# Side-chain changes in a minibinder designed against UreE

The target was the urease accessory protein UreE from Lederbergia.

Target sequence: MIVEQILTNIEDMERAEIERRHIEKVYLESANLVKRIQRVKTDHGKEIGIRLKNPRDLIAGDVLYMDDKNLIMVDVLSDDLLVISPRNMYEMGNIAHQLGNRHLPAQFEDDVMLVQYDYLIEELLQELNIPFKREERKVRQAFRHIGHSHG

Starting binder sequence: MSLEELLKEARKLLKEFSADLNELHDRFFEAALKVIKKNGGNLTNKEYRKAIDEALEEFEKKYDYGQAQWIAGFLLFLVKKYLESKKQ

Predicted structure:
Amino acid sequence: MIVEQILTNIEDMERAEIERRHIEKVYLESANLVKRIQRVKTDHGKEIGIRLKNPRDLIAGDVLYMDDKNLIMVDVLSDDLLVISPRNMYEMGNIAHQLGNRHLPAQFEDDVMLVQYDYLIEELLQELNIPFKREERKVRQAFRHIGHSHG
Amino acid sequence: MSLEELLKEARKLLKEFSADLNELHDRFFEAALKVIKKNGGNLTNKEYRKAIDEALEEFEKKYDYGQAQWIAGFLLFLVKKYLESKKQ
Repeated sequence: MIVEQILTNIEDMERAEIERRHIEKVYLESANLVKRIQRVKTDHGKEIGIRLKNPRDLIAGDVLYMDDKNLIMVDVLSDDLLVISPRNMYEMGNIAHQLGNRHLPAQFEDDVMLVQYDYLIEELLQELNIPFKREERKVRQAFRHIGHSHG
Repeated sequence: MSLEELLKEARKLLKEFSADLNELHDRFFEAALKVIKKNGGNLTNKEYRKAIDEALEEFEKKYDYGQAQWIAGFLLFLVKKYLESKKQ
């Protein structure tokens, strides 16, 4: 099976349409969401060739195949994350400066910042006395790197 | 405190951390003010995030993306705090 386009996202589907279908999942590492061309397997052992013609990265919940009875979607494997929770402008400015200078890719949700776990970053957060926790979490999209697709 | 005053304080704070990034800081804060003025000062978080993402795309062409990304995150934090203060 070859997939050349993303059909929709599960978040944009009616619940009844989802629930009436058998769901197969493609589990991807978050780093592989940026790959336009890759060979993957579903959780039922089906091999899928992904060859996306157009222009956005995969995200969690993207539907790769759908018919009346079946649906194949992307599910993202958990990352080991530092979840950083600055309390005020000073803490946020400090961590933005320190981690920005280290070129650390990040995601920003609500009041928290997400980075992949790194012992040295954990030590830095402790030294700066900025609240954080270490947690395994599924991210919706890949961590973005400087100016290039990684594939 | 107004959003403009808040952004001015944030810019001053970032300059204290690193003067080397003054142009990047100024460009991001100018982008934030431009979006606020364009919408008459009545922004949703979604609209503000979209504007910051557009500014970040422009900055990828000239600046180190890792630094720009973190300054954009700082801007999103400030806008969120501002919007929360207006709902009280």

All structures were predicted, and every effect on binding was computed from them rather than measured.

## Binder helix 4 and its surroundings

Step 1 combined A10L, Q67L and K80E, and the variant underperformed severely in silico. In the parent sequence, binder Ala10 grazed target Met89, Gln67 lay against target Gly100 and hydrogen-bonded to Asn101, and Lys80 rested on target Asp110 and Asp111. The variant could not be placed reliably. Repulsion between the new glutamate and those aspartates was one possible cause, but the changes were not separated. None was kept.

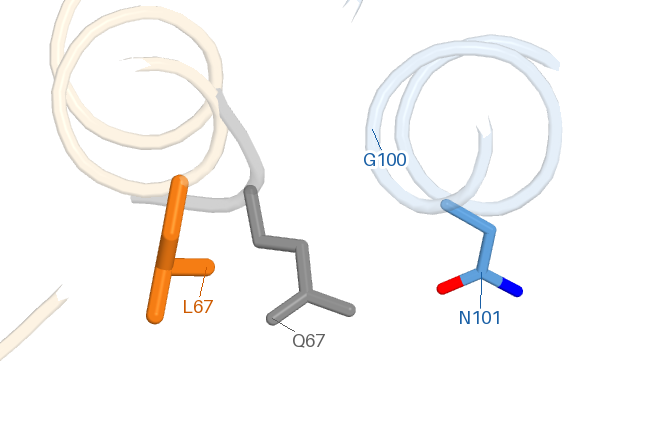
Q67L near target Gly100 and Asn101, with the variant overlaid on the parent's pose (old side chain gray, new one orange, target residues blue). Throughout, dashed lines are the polar contacts of just the one model drawn; the description keeps to bonds found in a majority of the models.

In step 2, W70H was predicted to bind more weakly and was discarded. Binder Trp70 had nestled among target Ala96, Leu99, Gly100, Ala106, Phe108, Met113 and Val115, hydrogen-bonding to the Leu104 backbone. Histidine gave no dependable pose, perhaps because its smaller, more polar ring filled this hydrophobic pocket poorly.

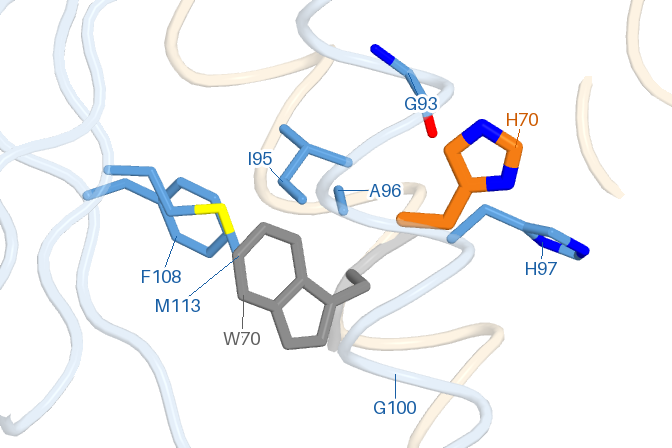
W70H among target residues including Ala96, Gly100, Phe108 and Met113.

Step 3, L78V, outperformed the starting design by a wide margin in silico and became the parent sequence. Binder Leu78 had pressed against target Met89, which the shorter valine only brushed, and binder Leu6 also drew away from that methionine. Relief of crowding was conceivable, but the contacts did not explain so large a gain.

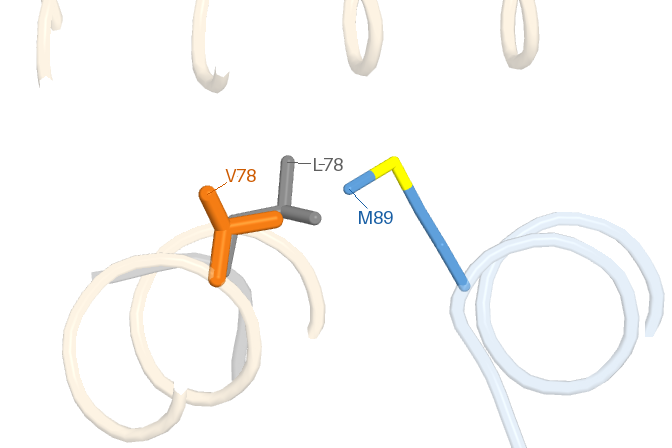
L78V beside target Met89.

With L13I, L33V and G66P together, the step 4 variant was predicted to bind more tightly, and all three were carried forward. Binder residue 13 stayed against target Met89 and Tyr90, and residue 33 had no lasting target contact in either form. Binder Pro66 leaned on target His103, which glycine had hardly reached, while binder Gln67 moved its hydrogen bond from target Asn101 to His103. Proline may have added nonpolar surface and stiffened the start of helix 4, although this step could not apportion the gain.

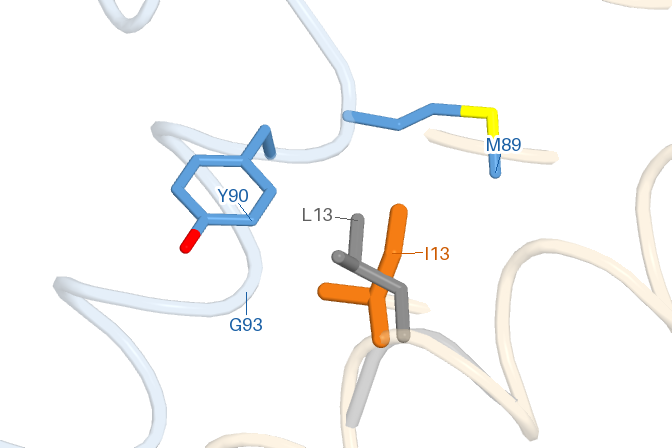
L13I next to target Met89, Tyr90 and Gly93.

## The target loops around Asp110 and Ile146

Step 5 paired E60L with K80N, outperformed its parent in silico and supplied the new parent sequence. Binder residue 60 exchanged a salt bridge to target Arg144 for hydrophobic contact with Ile146, and binder Glu57 took over the bridge. Binder Asn80 stayed against target Asp110, as lysine had, and added a hydrogen bond to its backbone. Either change could have helped, since each added an interaction and the arginine still had a partner.

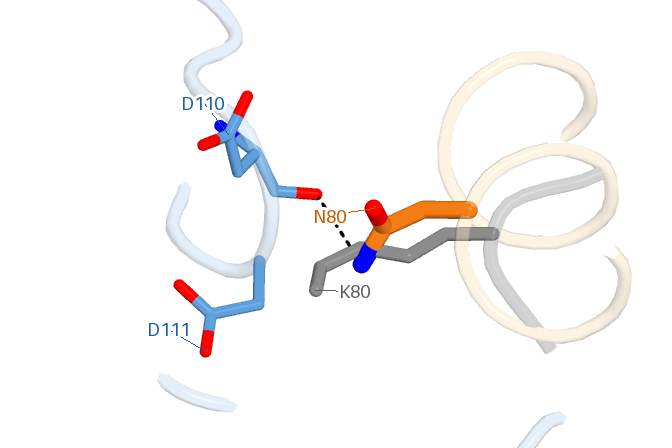
K80N facing target Asp110 and Asp111.

L6S and P66I, made in step 6, gave much weaker predicted binding and were dropped. Binder residue 6 remained at the fringe of target Met89. Binder Ile66 kept proline's contacts with target His103 and Ile146 and also reached Arg144, but binder Glu57 lost its salt bridge and Leu60 its hold on target Ile146. The branched side chain may have displaced these neighbors, or serine may have weakened the binder's own fold.

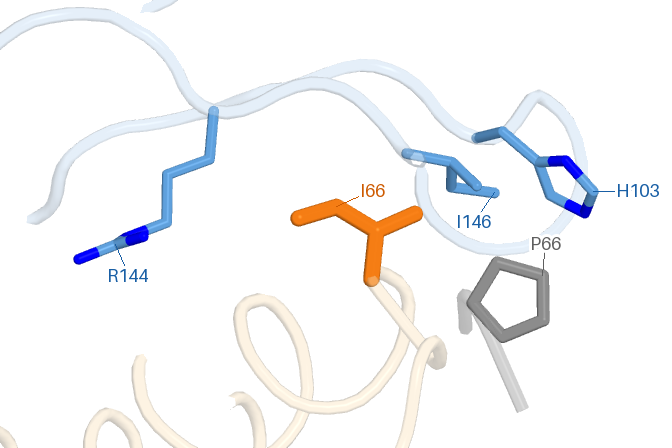
P66I with target His103, Arg144 and Ile146.

In step 7, the combination of E57F and L60A underperformed in silico and was not kept. Phenylalanine could not replace the salt bridge to target Arg144 and scarcely met it, while alanine fell almost out of reach of target Ile146. Binder Pro66 lost that isoleucine too. This suggested that charge pairing, nonpolar cover or both mattered along this loop.

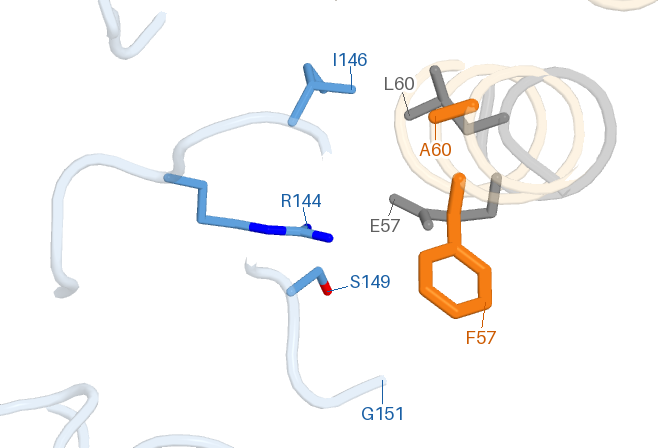
E57F and L60A near target Arg144 and Ile146.

Step 8 made the single change F77V, which was predicted to bind far more weakly and was rejected. The ring of binder Phe77 had spanned target Pro86, Asn88, Met89 and Met92, whereas valine reached only Met92 and Asp111. Binder Asn80 also lost its backbone hydrogen bond to target Asp110, and binder Trp70 its contact with target Ile95. Valine was probably too short to cover this patch.

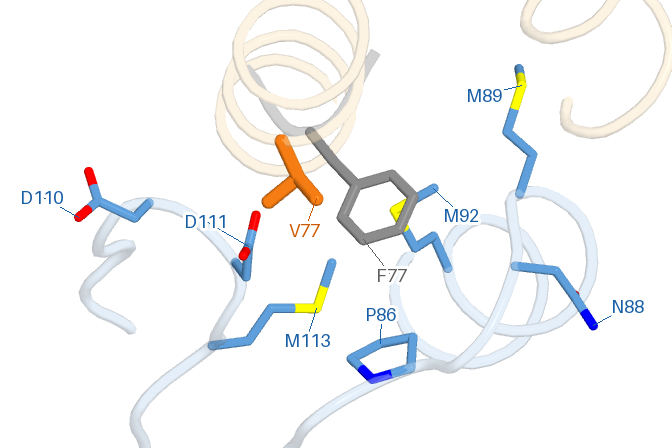
F77V amid target Pro86, Asn88, Met89, Met92 and Asp111.

## Along the target helix, from Met89 toward His103

Step 9 introduced E9G, S18P and P66E. The variant underperformed heavily in silico, leaving the parent sequence in place. Glycine gave up most of binder Glu9's contact with target Met89. Proline touched target His97 but lacked the hydrogen bond that binder Ser18 had made to it, and binder Glu66 met target His145 instead of His103 and Ile146. Glycine and proline both tend to destabilize the middle of a helix, so damage to helix 1 may have compounded these losses.

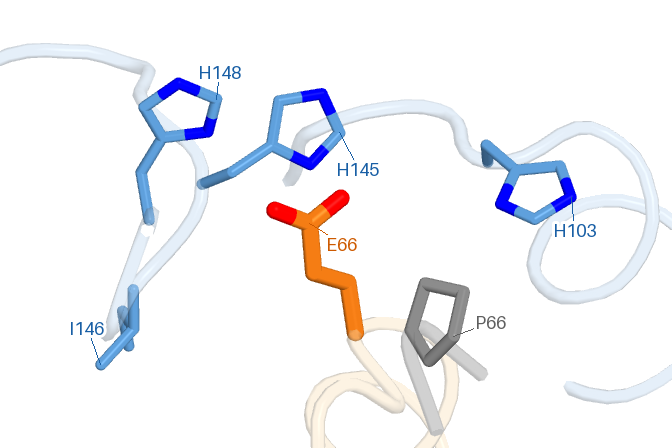
P66E with target His103, His145, Ile146 and His148.

The reversion I13L in step 10 was predicted to bind more weakly, so isoleucine stayed. Both isomers lay against target Met89 and Tyr90, although with leucine the hydrogen bond from binder Glu16 to target Tyr90 disappeared. This step isolated one change from step 4 and supported a contribution from isoleucine. Its shape may have fitted better, but the shared contacts did not show how.

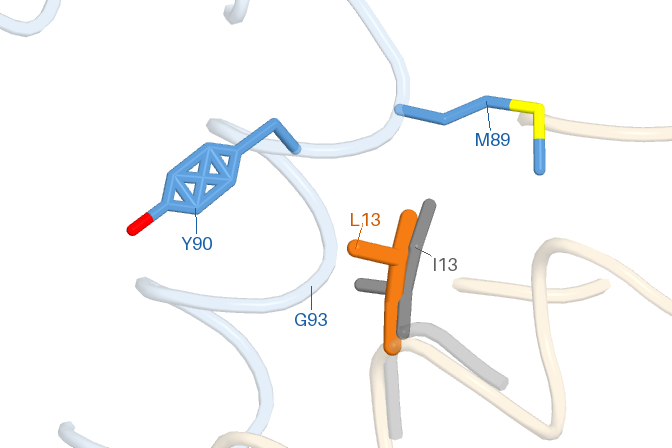
I13L beside target Met89, Tyr90 and Gly93.

In step 11, Q67D underperformed in silico and was set aside. Binder Gln67 had covered target Gly100, and the shorter aspartate hydrogen-bonded to target His103 instead. Binder Pro66 lost its contact with that histidine, and the bridge from binder Glu57 to target Arg144 broke. The new hydrogen bond apparently did not repay these losses.

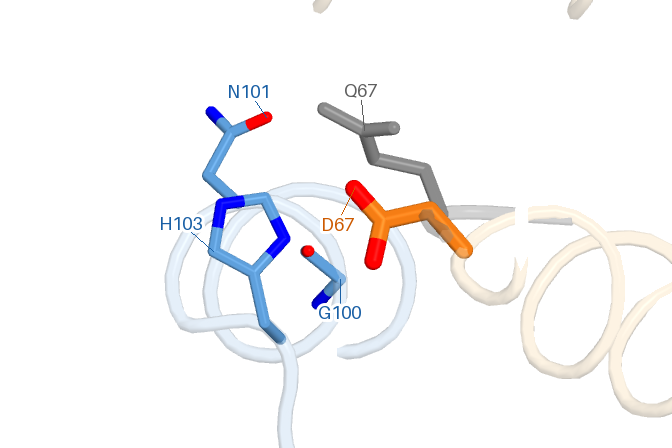
Q67D near target Gly100, Asn101 and His103.

Step 12 brought in I13Y and Q67Y, and predicted binding was far weaker, so neither was retained. Binder Tyr13 touched the same target residues as isoleucine. Binder Tyr67 extended from target Gly100 to Asn101 and His97, hydrogen-bonding to the latter. Elsewhere, binder Trp70 lost target Ile95 and binder Phe77 lost target Met89, hinting that one or both bulky rings disturbed the seating of the existing aromatics.

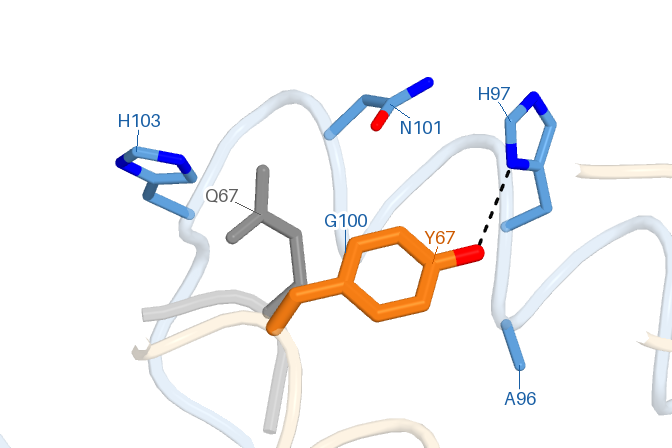
Q67Y with target residues including His97, Gly100 and Asn101.

## The hydrophobic face around target Met92 and Met113

R49L, Q67H and W70F came together in step 13, which underperformed sharply in silico and was abandoned. Leucine removed binder Arg49's hydrogen bond to the target Phe108 backbone. Binder His67 kept target Gly100 and gained hydrogen bonds to Asn101. Binder Phe70 stayed in the tryptophan's pocket but no longer reached target Ile95, Phe108 or Val115, and it had no ring NH to donate to the Leu104 backbone. Poorer filling of the pocket would agree with step 2, though the other changes may have shared the blame.

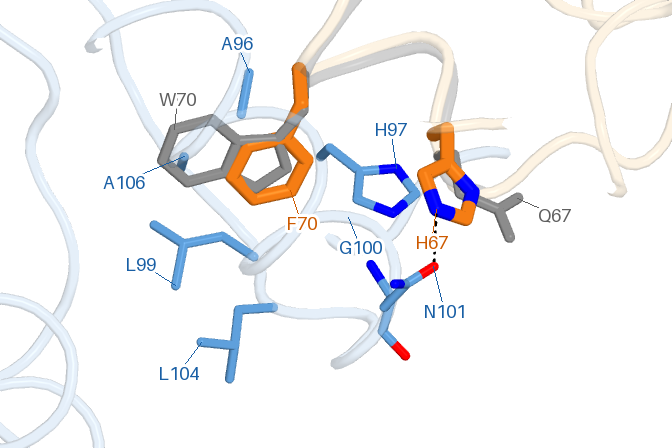
W70F and Q67H among target Ala96, Leu99, Gly100, Asn101, Leu104 and Ala106.

In step 14, F74S was predicted to bind more weakly and was not adopted. Binder Phe74 had lain across target Met89, Met92 and Gly93, and serine retained only Met92. A glycine leaves a shallow hollow on a helix surface that suits a flat ring, and the small polar serine probably left it uncovered.

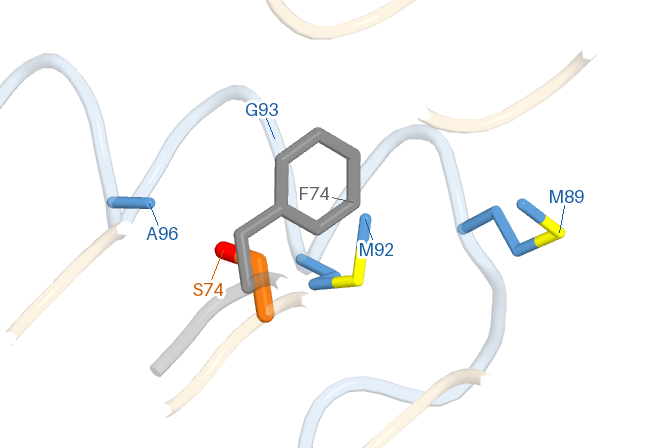
F74S opposite target Met89, Met92, Gly93 and Ala96.

Step 15, F77I, greatly underperformed in silico, and phenylalanine again stayed. Isoleucine touched target Met92, Asp111 and Met113 but gave up Pro86, Asn88 and Met89, and binder Trp70 lost target Ile95, as in step 8. Taken with valine, this implied that hydrophobicity alone was insufficient. The ring's reach may have mattered, as may the poorer fit of β-branched residues within this helix.

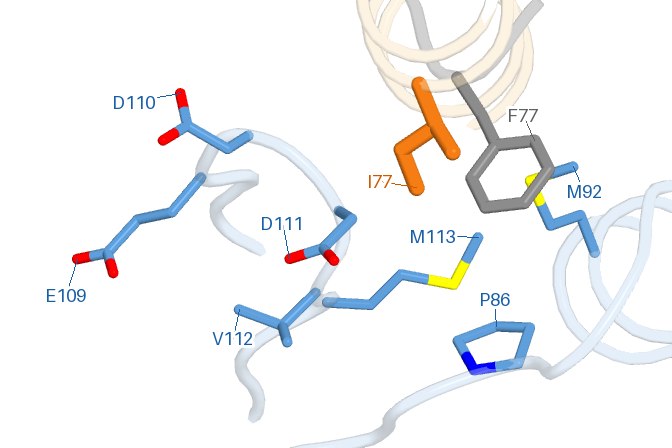
F77I with target residues including Pro86, Met92, Asp111 and Met113.

## Around target Tyr90, Phe108 and the nearby loops

E16A, in step 16, performed on a par with the parent sequence in silico and was not taken forward. Alanine removed the hydrogen bond from binder Glu16 to target Tyr90 and made no stable contact of its own, while binder Gln67 picked up target His103. The bond therefore seemed dispensable, and its disappearance in many earlier variants was unlikely to explain their decline.

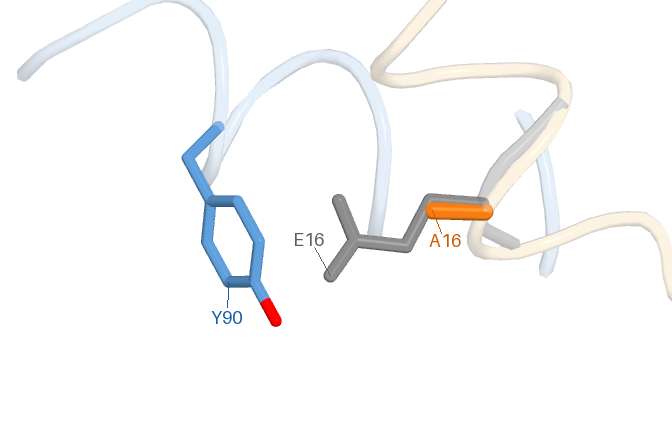
E16A beside target Tyr90.

Step 17 joined L6R to G73I, giving a variant that was predicted to bind much more weakly and was discarded. Binder Leu6 had only skimmed target Met89, and binder Gly73 had sat just at the reach of target Met92 and Phe108. No trustworthy pose emerged for the variant. Since residue 73 lay between binder Trp70 and Phe77, isoleucine may have propped the helix away from the target, but an effect of the arginine could not be excluded.

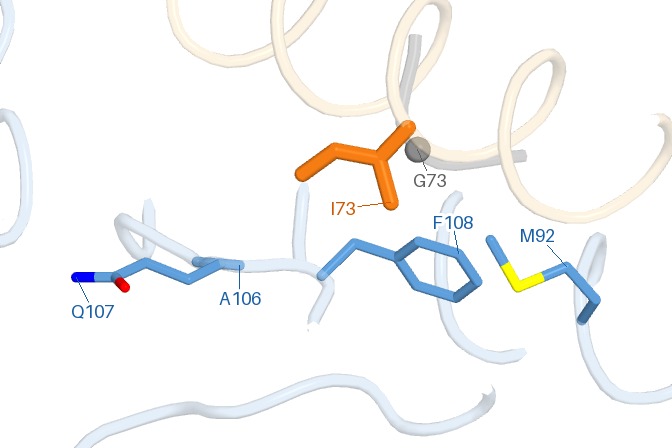
G73I facing target Met92, Ala106, Gln107 and Phe108.

In step 18, A10L with P66A underperformed by a large margin in silico, and the parent sequence stood. Binder Leu10 pressed on target Met89, which alanine had only grazed. Binder Ala66 preserved proline's contacts with target His103 and Ile146, yet binder Leu60 and Gln69 both lost that isoleucine, and binder Glu57 lost its salt bridge. Crowding at the methionine would be consistent with steps 1 and 3, but the loss of proline's rigidity was also plausible.

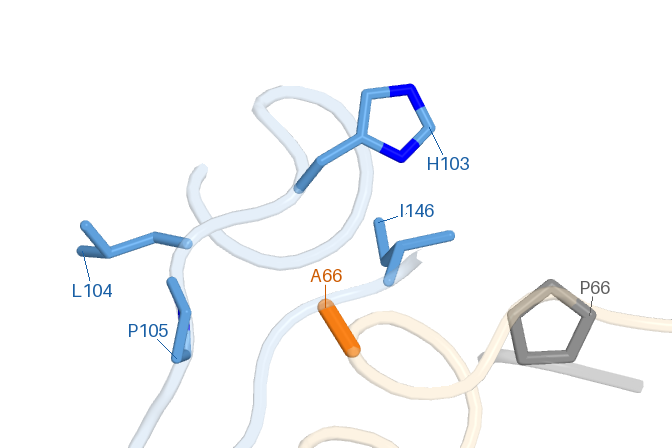
P66A near target His103, Leu104, Pro105 and Ile146, with the parent binder overlaid on the new pose.

Step 19 combined E16M and Q69F, was predicted to bind more weakly and was not kept. Methionine replaced the hydrogen bond to target Tyr90 with nonpolar contact. Binder Phe69 lay against target Ala106, Phe108 and Ile146, but could not reproduce glutamine's hydrogen bonds to the backbone of target Ala106 and Arg144. The salt bridge from binder Glu57 also vanished. Because position 16 had tolerated alanine, Q69F was the likelier cause, though it was not tested alone.

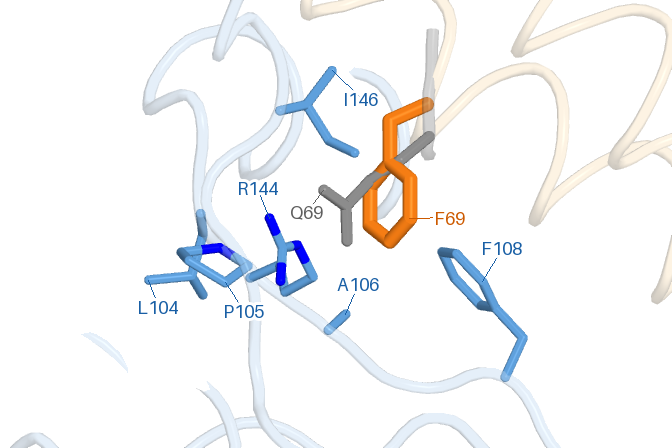
Q69F among target Ala106, Phe108, Arg144 and Ile146.

## The interface as a whole

The best design was the one from step 5, which carried L13I, L33V, E60L, G66P, L78V and K80N. Its interface was modelled with confidence, and it far outperformed the starting design in silico.

Final binder sequence: MSLEELLKEARKILKEFSADLNELHDRFFEAAVKVIKKNGGNLTNKEYRKAIDEALEEFLKKYDYPQAQWIAGFLLFVVNKYLESKKQ

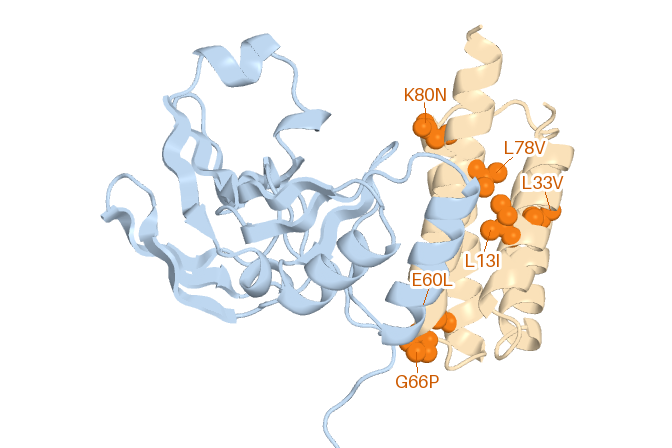
The final complex, with the target pale blue, the binder pale orange and side chains that differ from the start as orange spheres.

Against this target, the predictions favored a row of aromatic residues on binder helix 4. Trp70 filled the hydrophobic pocket and bonded to the target Leu104 backbone, Phe74 covered target Met89, Met92 and Gly93, and Phe77 reached across to target Pro86 and Asn88. Beside target Met89, shape appeared to count for more than bulk, with valine preferred to leucine at binder position 78 and isoleucine to leucine at 13. Over target Gly100, binder Gln67 was preferred to aspartate.

Support for the surrounding binder positions came from combined changes and was less certain. The favored set was Pro66 against target His103, Leu60 on target Ile146, an acidic residue paired with target Arg144, and Arg49, Gln69 and Asn80 as hydrogen-bond partners for the backbone of the target's loops. Binder Glu16 appeared optional.

The predictions argued against shrinking any of the three aromatics and, more tentatively, against bulk at binder positions 10 and 73, helix-breaking residues within helix 1, and negative charge facing target Asp110 and Asp111. New contacts at one position were a poor guide when established ones were lost elsewhere.